The target is large ribosomal subunit protein bL17, from the Terrabacteria group.

Target sequence: MLGAVTRKLNRDTGERKALFRDLVGALILNGRVETTVARAKETKKIADRLVDLALRGDLHARRQVRRLLTDDRVVRRLFAEVAPKFQKGRGGYTRIVRTRARRGDAAEMAIIELLA

Starting binder sequence: QDKEDDSLEAYMDALSIILNAEDLVAELKEDGSISSKELREALLETRRKMVAYFKEQGMEEFIEEVNERFDALIEEVDNQ

This is the structural model for those sequences.
């Protein structure tokens, strides 16, 4: 079954992108979102890049953001409310705070939140 | 640079594949239903393709992370 593992590696990439689009969207709209530690780490990388793009504010940055974030409310809040609270830097717009493990399955949970 | 900023979607595609790889390595560790040899070979080939893609597109800043993520996964497979 040489091809089966390779196919699994490449399957459902759209679903994963949708997961992170949703997590980042919630983070931007609500200022925080709870998820697993692993997902929070990846969400932070994406969110920090999005804030960097929003701080540029030019048309290329807006187009790139809109390709990823399909909800207009999220896009408007990122550019109008979230990004202006930061000064341009190389990351550091979010933080991750571990919470307790979920009951029953021992998954490590965390809250990721905007620092402004 | 505009090229770096235009690369966000490519990074998301690579991240999705890396997370699938993490899931498969975890599946191997739980019950061994996946061939470790086959998984190792797939990880090596996928890393090679991602590195080649990022070099071709001029997105070399992602190559270090790709190599680090796959090296850690391959090491986990080898320790089974």
């Amino acid at each position: 079954m040489l091809g089966a593992v390779t196919r699994k590696l490449n399957r459902d990439t759209g679903e994963r992108k949708a997961l992170f689009r949703d997590l980042v969207g919630a983070l931007i709209l609500n200022g925080r979102v709870e998820t697993t530690v692993a997902r929070a780490k990846e969400t932070k990388k994406i969110a920090d890049r999005l804030v960097d793009l929003a701080l540029r504010g030019d048309l290329h940055a807006r187009r790139q953001v809109r390709r990823l974030l399909t909800d207009d409310r999220v896009v408007r809040r990122l550019f109008a409310e979230v990004a202006p609270k930061f000064q341009k830097g190389r990351g550091g717009y979010t933080r991750i705070v571990r919470t307790r493990a979920r009951r029953g399955d021992a998954a490590e949970m965390a809250i990721i939140e905007l620092l402004a | 640079q505009d090229k770096e900023d235009d690369s966000l979607e490519a990074y998301m595609d690579a991240l999705s594949i890396i997370l699938n790889a993490e899931d498969l390595v975890a599946e191997l560790k739980e019950d061994g239903s996946i061939s470790s040899k086959e998984l190792r070979e797939a990880l090596l080939e996928t890393r090679r393709k991602m590195v080649a893609y990022f070099k071709e597109q001029g997105m070399e800043e992602f190559i270090e992370e790709v190599n680090e993520r796959f090296d850690a996964l391959i090491e986990e497979v080898d320790n089974q």

All structures and binding effects described here are computed predictions rather than measurements.

What happens with glutamate in place of the binder's Asp5 and lysine in place of Met12? Predicted binding is greatly reduced, and the variant cannot be placed reliably. Asp5 only grazes the target's Gln64, whereas Met12 rests against its Lys17, Ile46 and Leu68. A positive charge probably suits that largely greasy site poorly, though the edits are not separated.

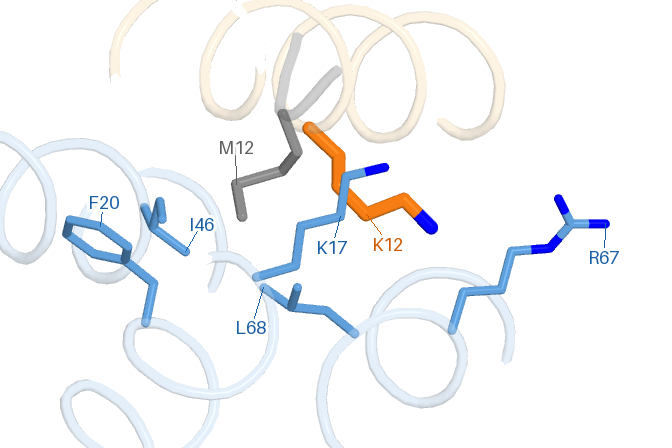
Lysine in place of Met12 near target Lys17, Ile46 and Leu68, with the old side chain gray, the new one orange and target residues blue. Dashes in these pictures mark polar contacts in a single prediction; the discussion ignores those that don't recur across predictions.

How does the binder fare with lysine in place of Leu8 and arginine in place of Ala42? Predicted binding is again sharply reduced, with no dependable pose. Leu8 nestles among the target's Arg49, Leu50, Gln64 and Leu68, while Ala42 brushes its Val5. Either edit could be placing charge where a nonpolar group fits better.

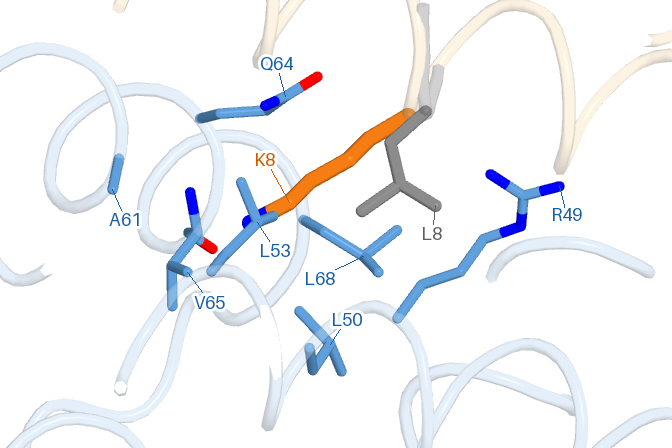
Lysine in place of Leu8, overlaid on the earlier design's pose, with target Arg49, Leu50, Gln64 and Leu68.

What about phenylalanine in place of Tyr11 and glutamate in place of Asp13? Predicted binding is essentially unchanged, so the start remains the current lead. The new ring lies more closely against the target's Lys45 and Arg49. Glutamate keeps the salt bridge to target Lys17 and hydrogen-bonds to Thr13, but binder Ser16 loses its bond to that threonine's backbone.

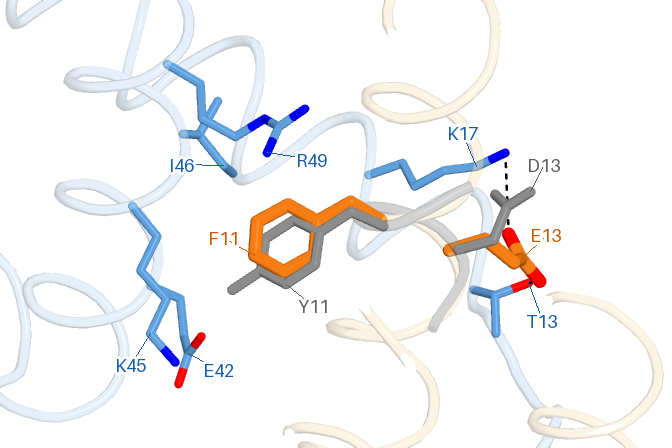
Phenylalanine in place of Tyr11 and glutamate in place of Asp13, with target Thr13, Lys17, Lys45 and Arg49.

What follows from phenylalanine in place of Ile17 and methionine in place of Glu38? Predicted binding is reduced and the pose becomes uncertain. Ile17 skims the target's Leu9, Asn10 and Thr13, and Glu38 leans on its Val5. These contacts do not explain the loss.

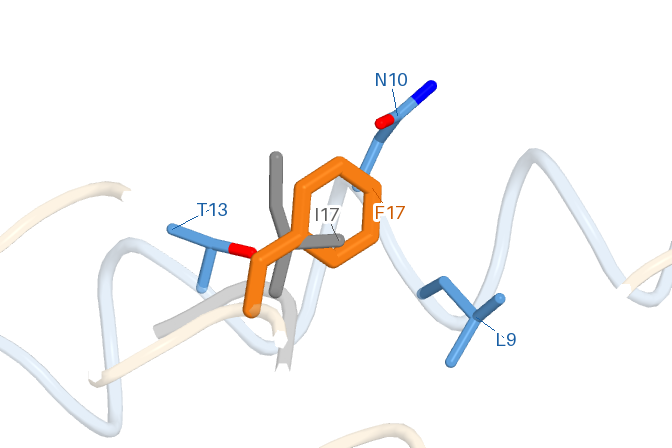
Phenylalanine in place of Ile17, with target Leu9, Asn10 and Thr13.

What do methionine in place of Tyr11 and arginine in place of Met12 do? They reduce predicted binding and leave no trustworthy pose. Removing the ring may matter, but arginine, like lysine before it, would bring positive charge to the site formed by the target's Lys17, Ile46 and Leu68.

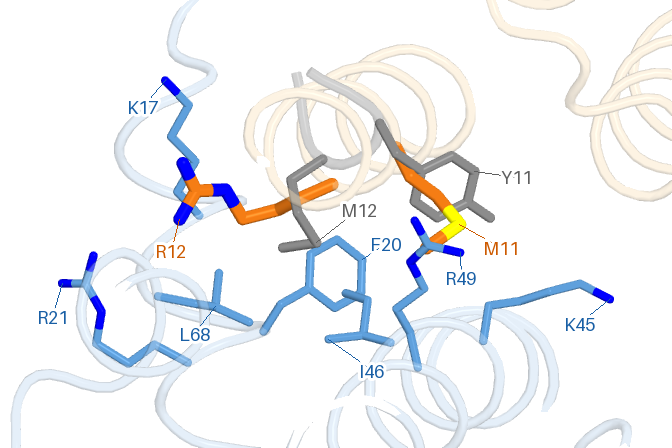
Methionine in place of Tyr11 and arginine in place of Met12, with target Lys17, Ile46, Arg49 and Leu68.

How does isoleucine in place of Leu15 compare? Predicted binding stays about level, and the edit is not kept. Leucine in the binder's first helix contacts the target's Glu42 and Ile46, while isoleucine retains only Glu42, apparently at little cost.

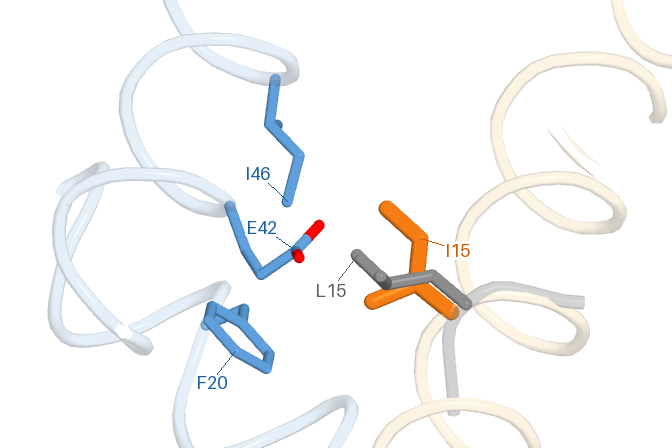
Isoleucine in place of Leu15, with target Phe20, Glu42 and Ile46.

What comes of phenylalanine in place of Leu39 and asparagine in place of Arg69? Predicted binding is reduced, with the pose in doubt. Leu39 sits against the target's Val5, and Arg69, in the binder's third helix, pairs with target Glu42. Crowding by the ring or loss of that salt bridge could be responsible.

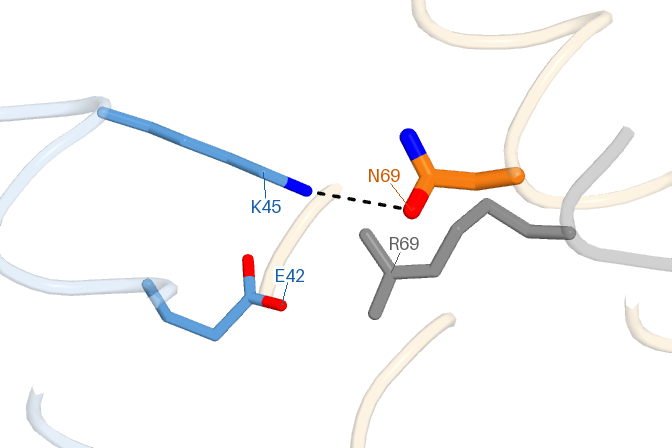
Asparagine in place of Arg69, with target Glu42 and Lys45.

What happens with lysine in place of Glu4 and valine in place of Met12? Predicted binding is improved, and this becomes the current lead. Lys4, in the binder's opening loop, makes a backbone hydrogen bond with the target's Gln64. Valine preserves methionine's contacts with target Lys17, Ile46 and Leu68, suggesting that a compact nonpolar group suffices. Either edit may account for the gain.

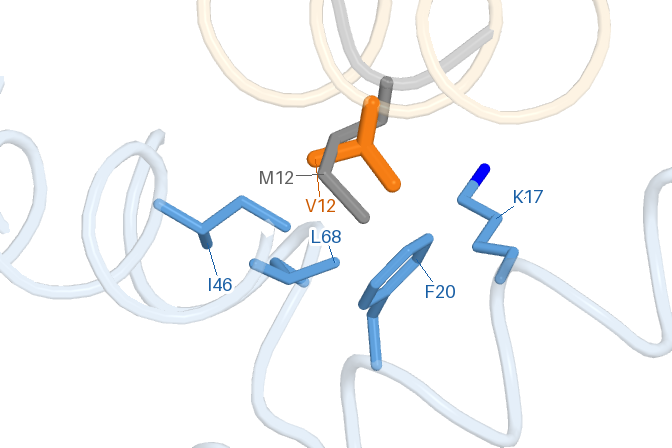
Valine in place of Met12, with target Lys17, Ile46 and Leu68.

What about arginine in place of Glu9 and glycine in place of Glu38? Predicted binding is reduced relative to the current lead. Glu9 forms salt bridges with the target's Lys17 and Arg67, whereas arginine sets like charge beside Arg67. Glycine gives up most of the contact with target Met1 and Val5. Both changes plausibly contribute.

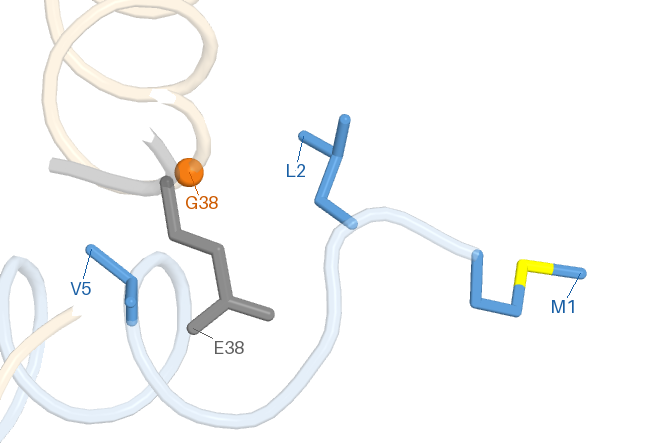
Glycine in place of Glu38, with target Met1, Leu2 and Val5.

How does valine in place of Ser16 fare? It improves predicted binding and is carried forward. Serine touches the target's Thr13 and Arg16, and valine extends this to Lys17 and Phe20. The gain comes from this edit alone, probably because its methyl groups cover the aromatic ring and neighboring side-chain carbons better than a hydroxyl can.

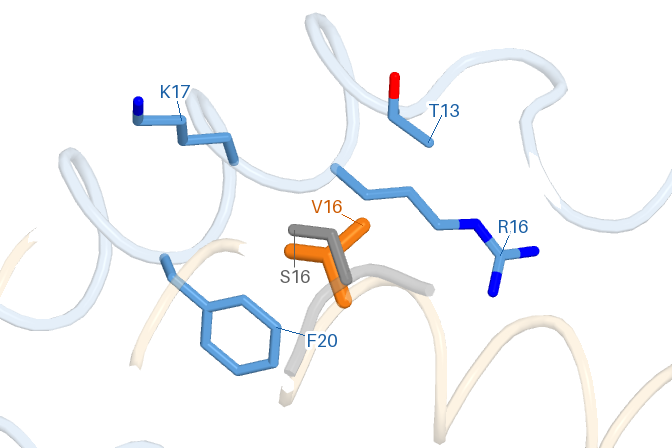
Valine in place of Ser16, with target Thr13, Arg16, Lys17 and Phe20.

What follows from asparagine in place of Tyr11 and glutamine in place of Glu61? Predicted binding is greatly reduced. In the current lead, Tyr11 lies against the target's Lys45 and Arg49, while asparagine scarcely reaches Arg49. Position 61 has little contact either way. Since phenylalanine is tolerated earlier, the ring seems valuable, although the lost negative charge may also count.

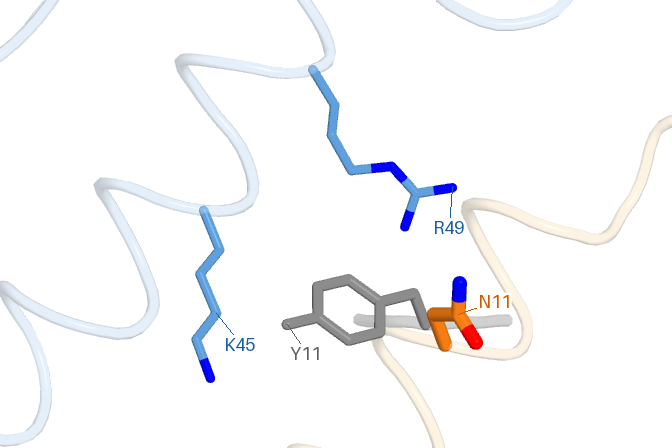
Asparagine in place of Tyr11, with target Lys45 and Arg49.

What do tyrosine in place of Leu19 and tyrosine in place of Phe62 do? Predicted binding is greatly improved, and both edits enter the current lead. Leu19 contacts the target's Phe20 and Glu42, whereas tyrosine spans Arg16, Phe20, Ala38 and Arg39 and hydrogen-bonds to Arg39. Binder position 62 stays against target Arg49. The broader fit at 19 is the likelier cause, but it is not tested alone.

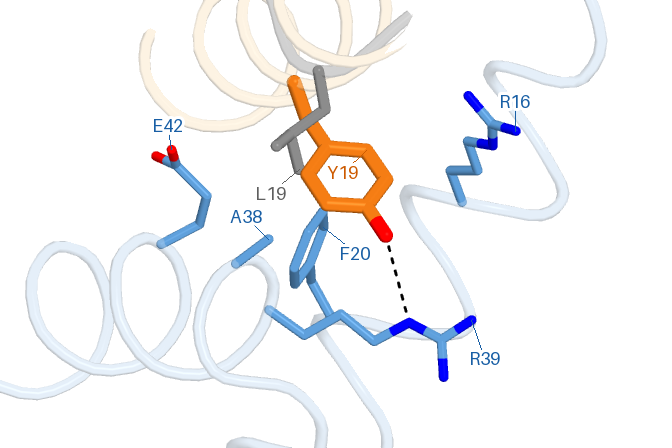
Tyrosine in place of Leu19, with target Arg16, Phe20, Ala38 and Arg39.

What comes of isoleucine in place of Glu9 and arginine in place of Tyr62? This round sharply reduces predicted binding. Isoleucine touches the target's Arg67 and Leu68 but forfeits the salt bridges, while arginine replaces a ring against target Arg49 with a like charge. Both edits seem poorly matched to this positive surface.

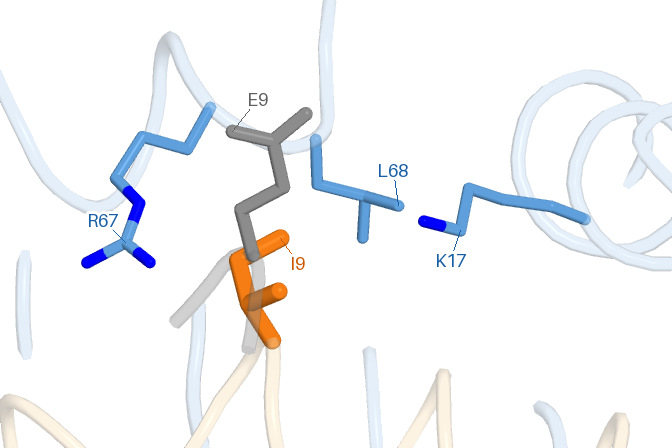
Isoleucine in place of Glu9, with target Lys17, Arg67 and Leu68.

How do valine in place of Ala42 and lysine in place of Glu45 compare? Predicted binding is practically unchanged, and the current lead stands. Both edits lie in the binder's second helix, where valine contacts the target's Val5 as alanine does, and position 45 makes no lasting contact.

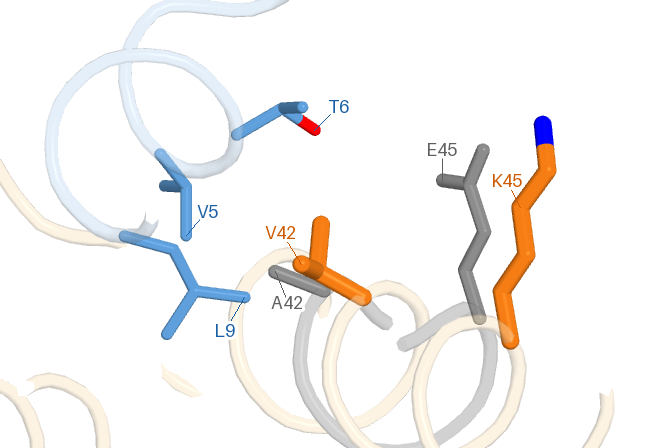
Valine in place of Ala42 and lysine in place of Glu45, with target Val5, Thr6 and Leu9.

What happens with threonine in place of Ser7? Predicted binding is greatly reduced. Serine grazes the target's Gln64, and threonine hydrogen-bonds to its Arg49, but binder Asp5 loses its hold on target His60 and Arg63. The branched side chain may shift the start of the first helix, costing more than the new bond supplies.

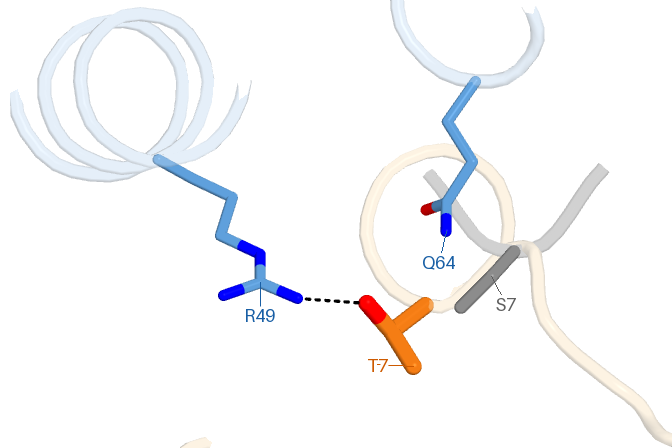
Threonine in place of Ser7, with target Arg49 and Gln64.

What about glutamate in place of Asp13 and aspartate in place of Asn20? Predicted binding is steeply reduced, and no reliable pose emerges. Asp13 pairs with the target's Lys17, while Asn20 hydrogen-bonds to its Arg16 and the backbone of Leu9 and Arg11. Glutamate at 13 is tolerated in an earlier round, so suspicion falls on aspartate, which cannot donate hydrogen bonds as the amide does.

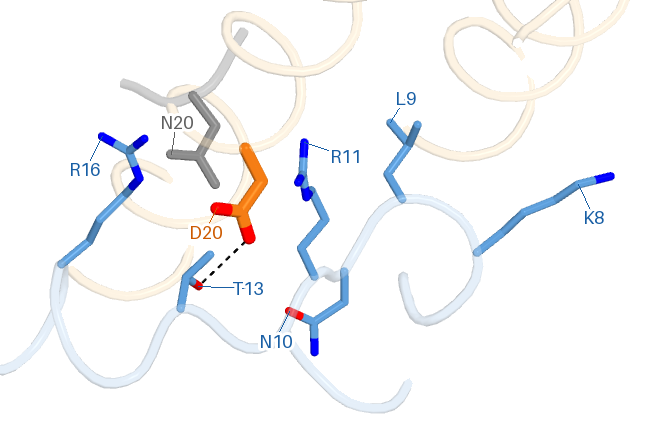
Aspartate in place of Asn20, with target Leu9, Arg11 and Arg16.

What follows from phenylalanine in place of Leu24 and phenylalanine in place of Tyr62? Predicted binding is reduced by a wide margin. Position 24 still meets the target's Lys8 and Leu9, and position 62 its Arg49. Contacts elsewhere are both gained and lost, leaving no clear explanation.

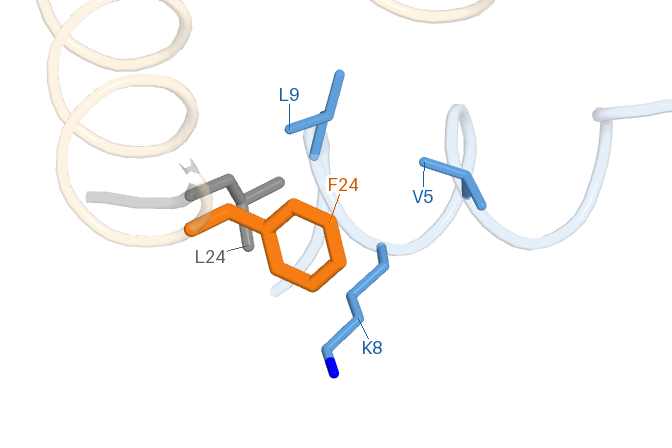
Phenylalanine in place of Leu24, with target Val5, Lys8 and Leu9.

The best design overall carries Lys4, Val12, Val16, Tyr19 and Tyr62. Its modelled interface is confident, and its predicted binding is greatly improved over the start.

Final binder sequence: QDKKDDSLEAYVDALVIIYNAEDLVAELKEDGSISSKELREALLETRRKMVAYFKEQGMEEYIEEVNERFDALIEEVDNQ

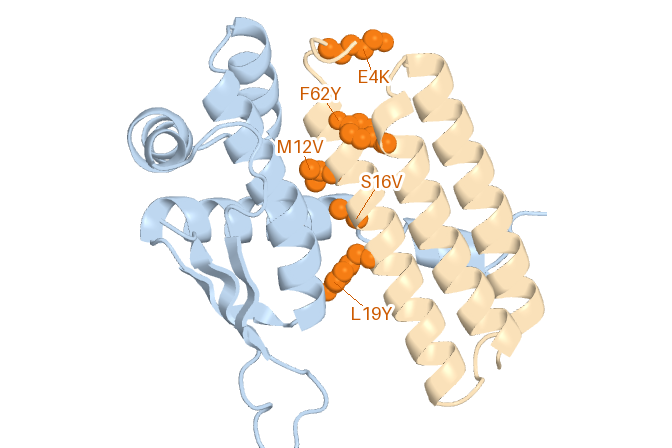
The whole final complex, with the target pale blue, the binder pale orange and side chains that differ from the start as orange spheres.

The predictions favor a binder whose first helix presents a nonpolar stripe: leucine at 8 against target Leu50 and Leu68, valine at 12 against Ile46 and Leu68, and valine at 16 against Phe20. Rings suit binder positions 11 and 62 beside target Arg49, and tyrosine at 19 reaches target Phe20 and Arg39.

Around this stripe, the predictions favor acids at binder positions 9, 13 and 23, facing target Arg67, Lys17 and Arg16, along with asparagine at 20 for the target's backbone and arginine at 69 for its Glu42. They argue against positive charge at binder positions 8, 9, 12 and 62, aspartate at 20 and phenylalanine at 24, though these warnings all rest on paired edits. Threonine at 7 is disfavored on its own.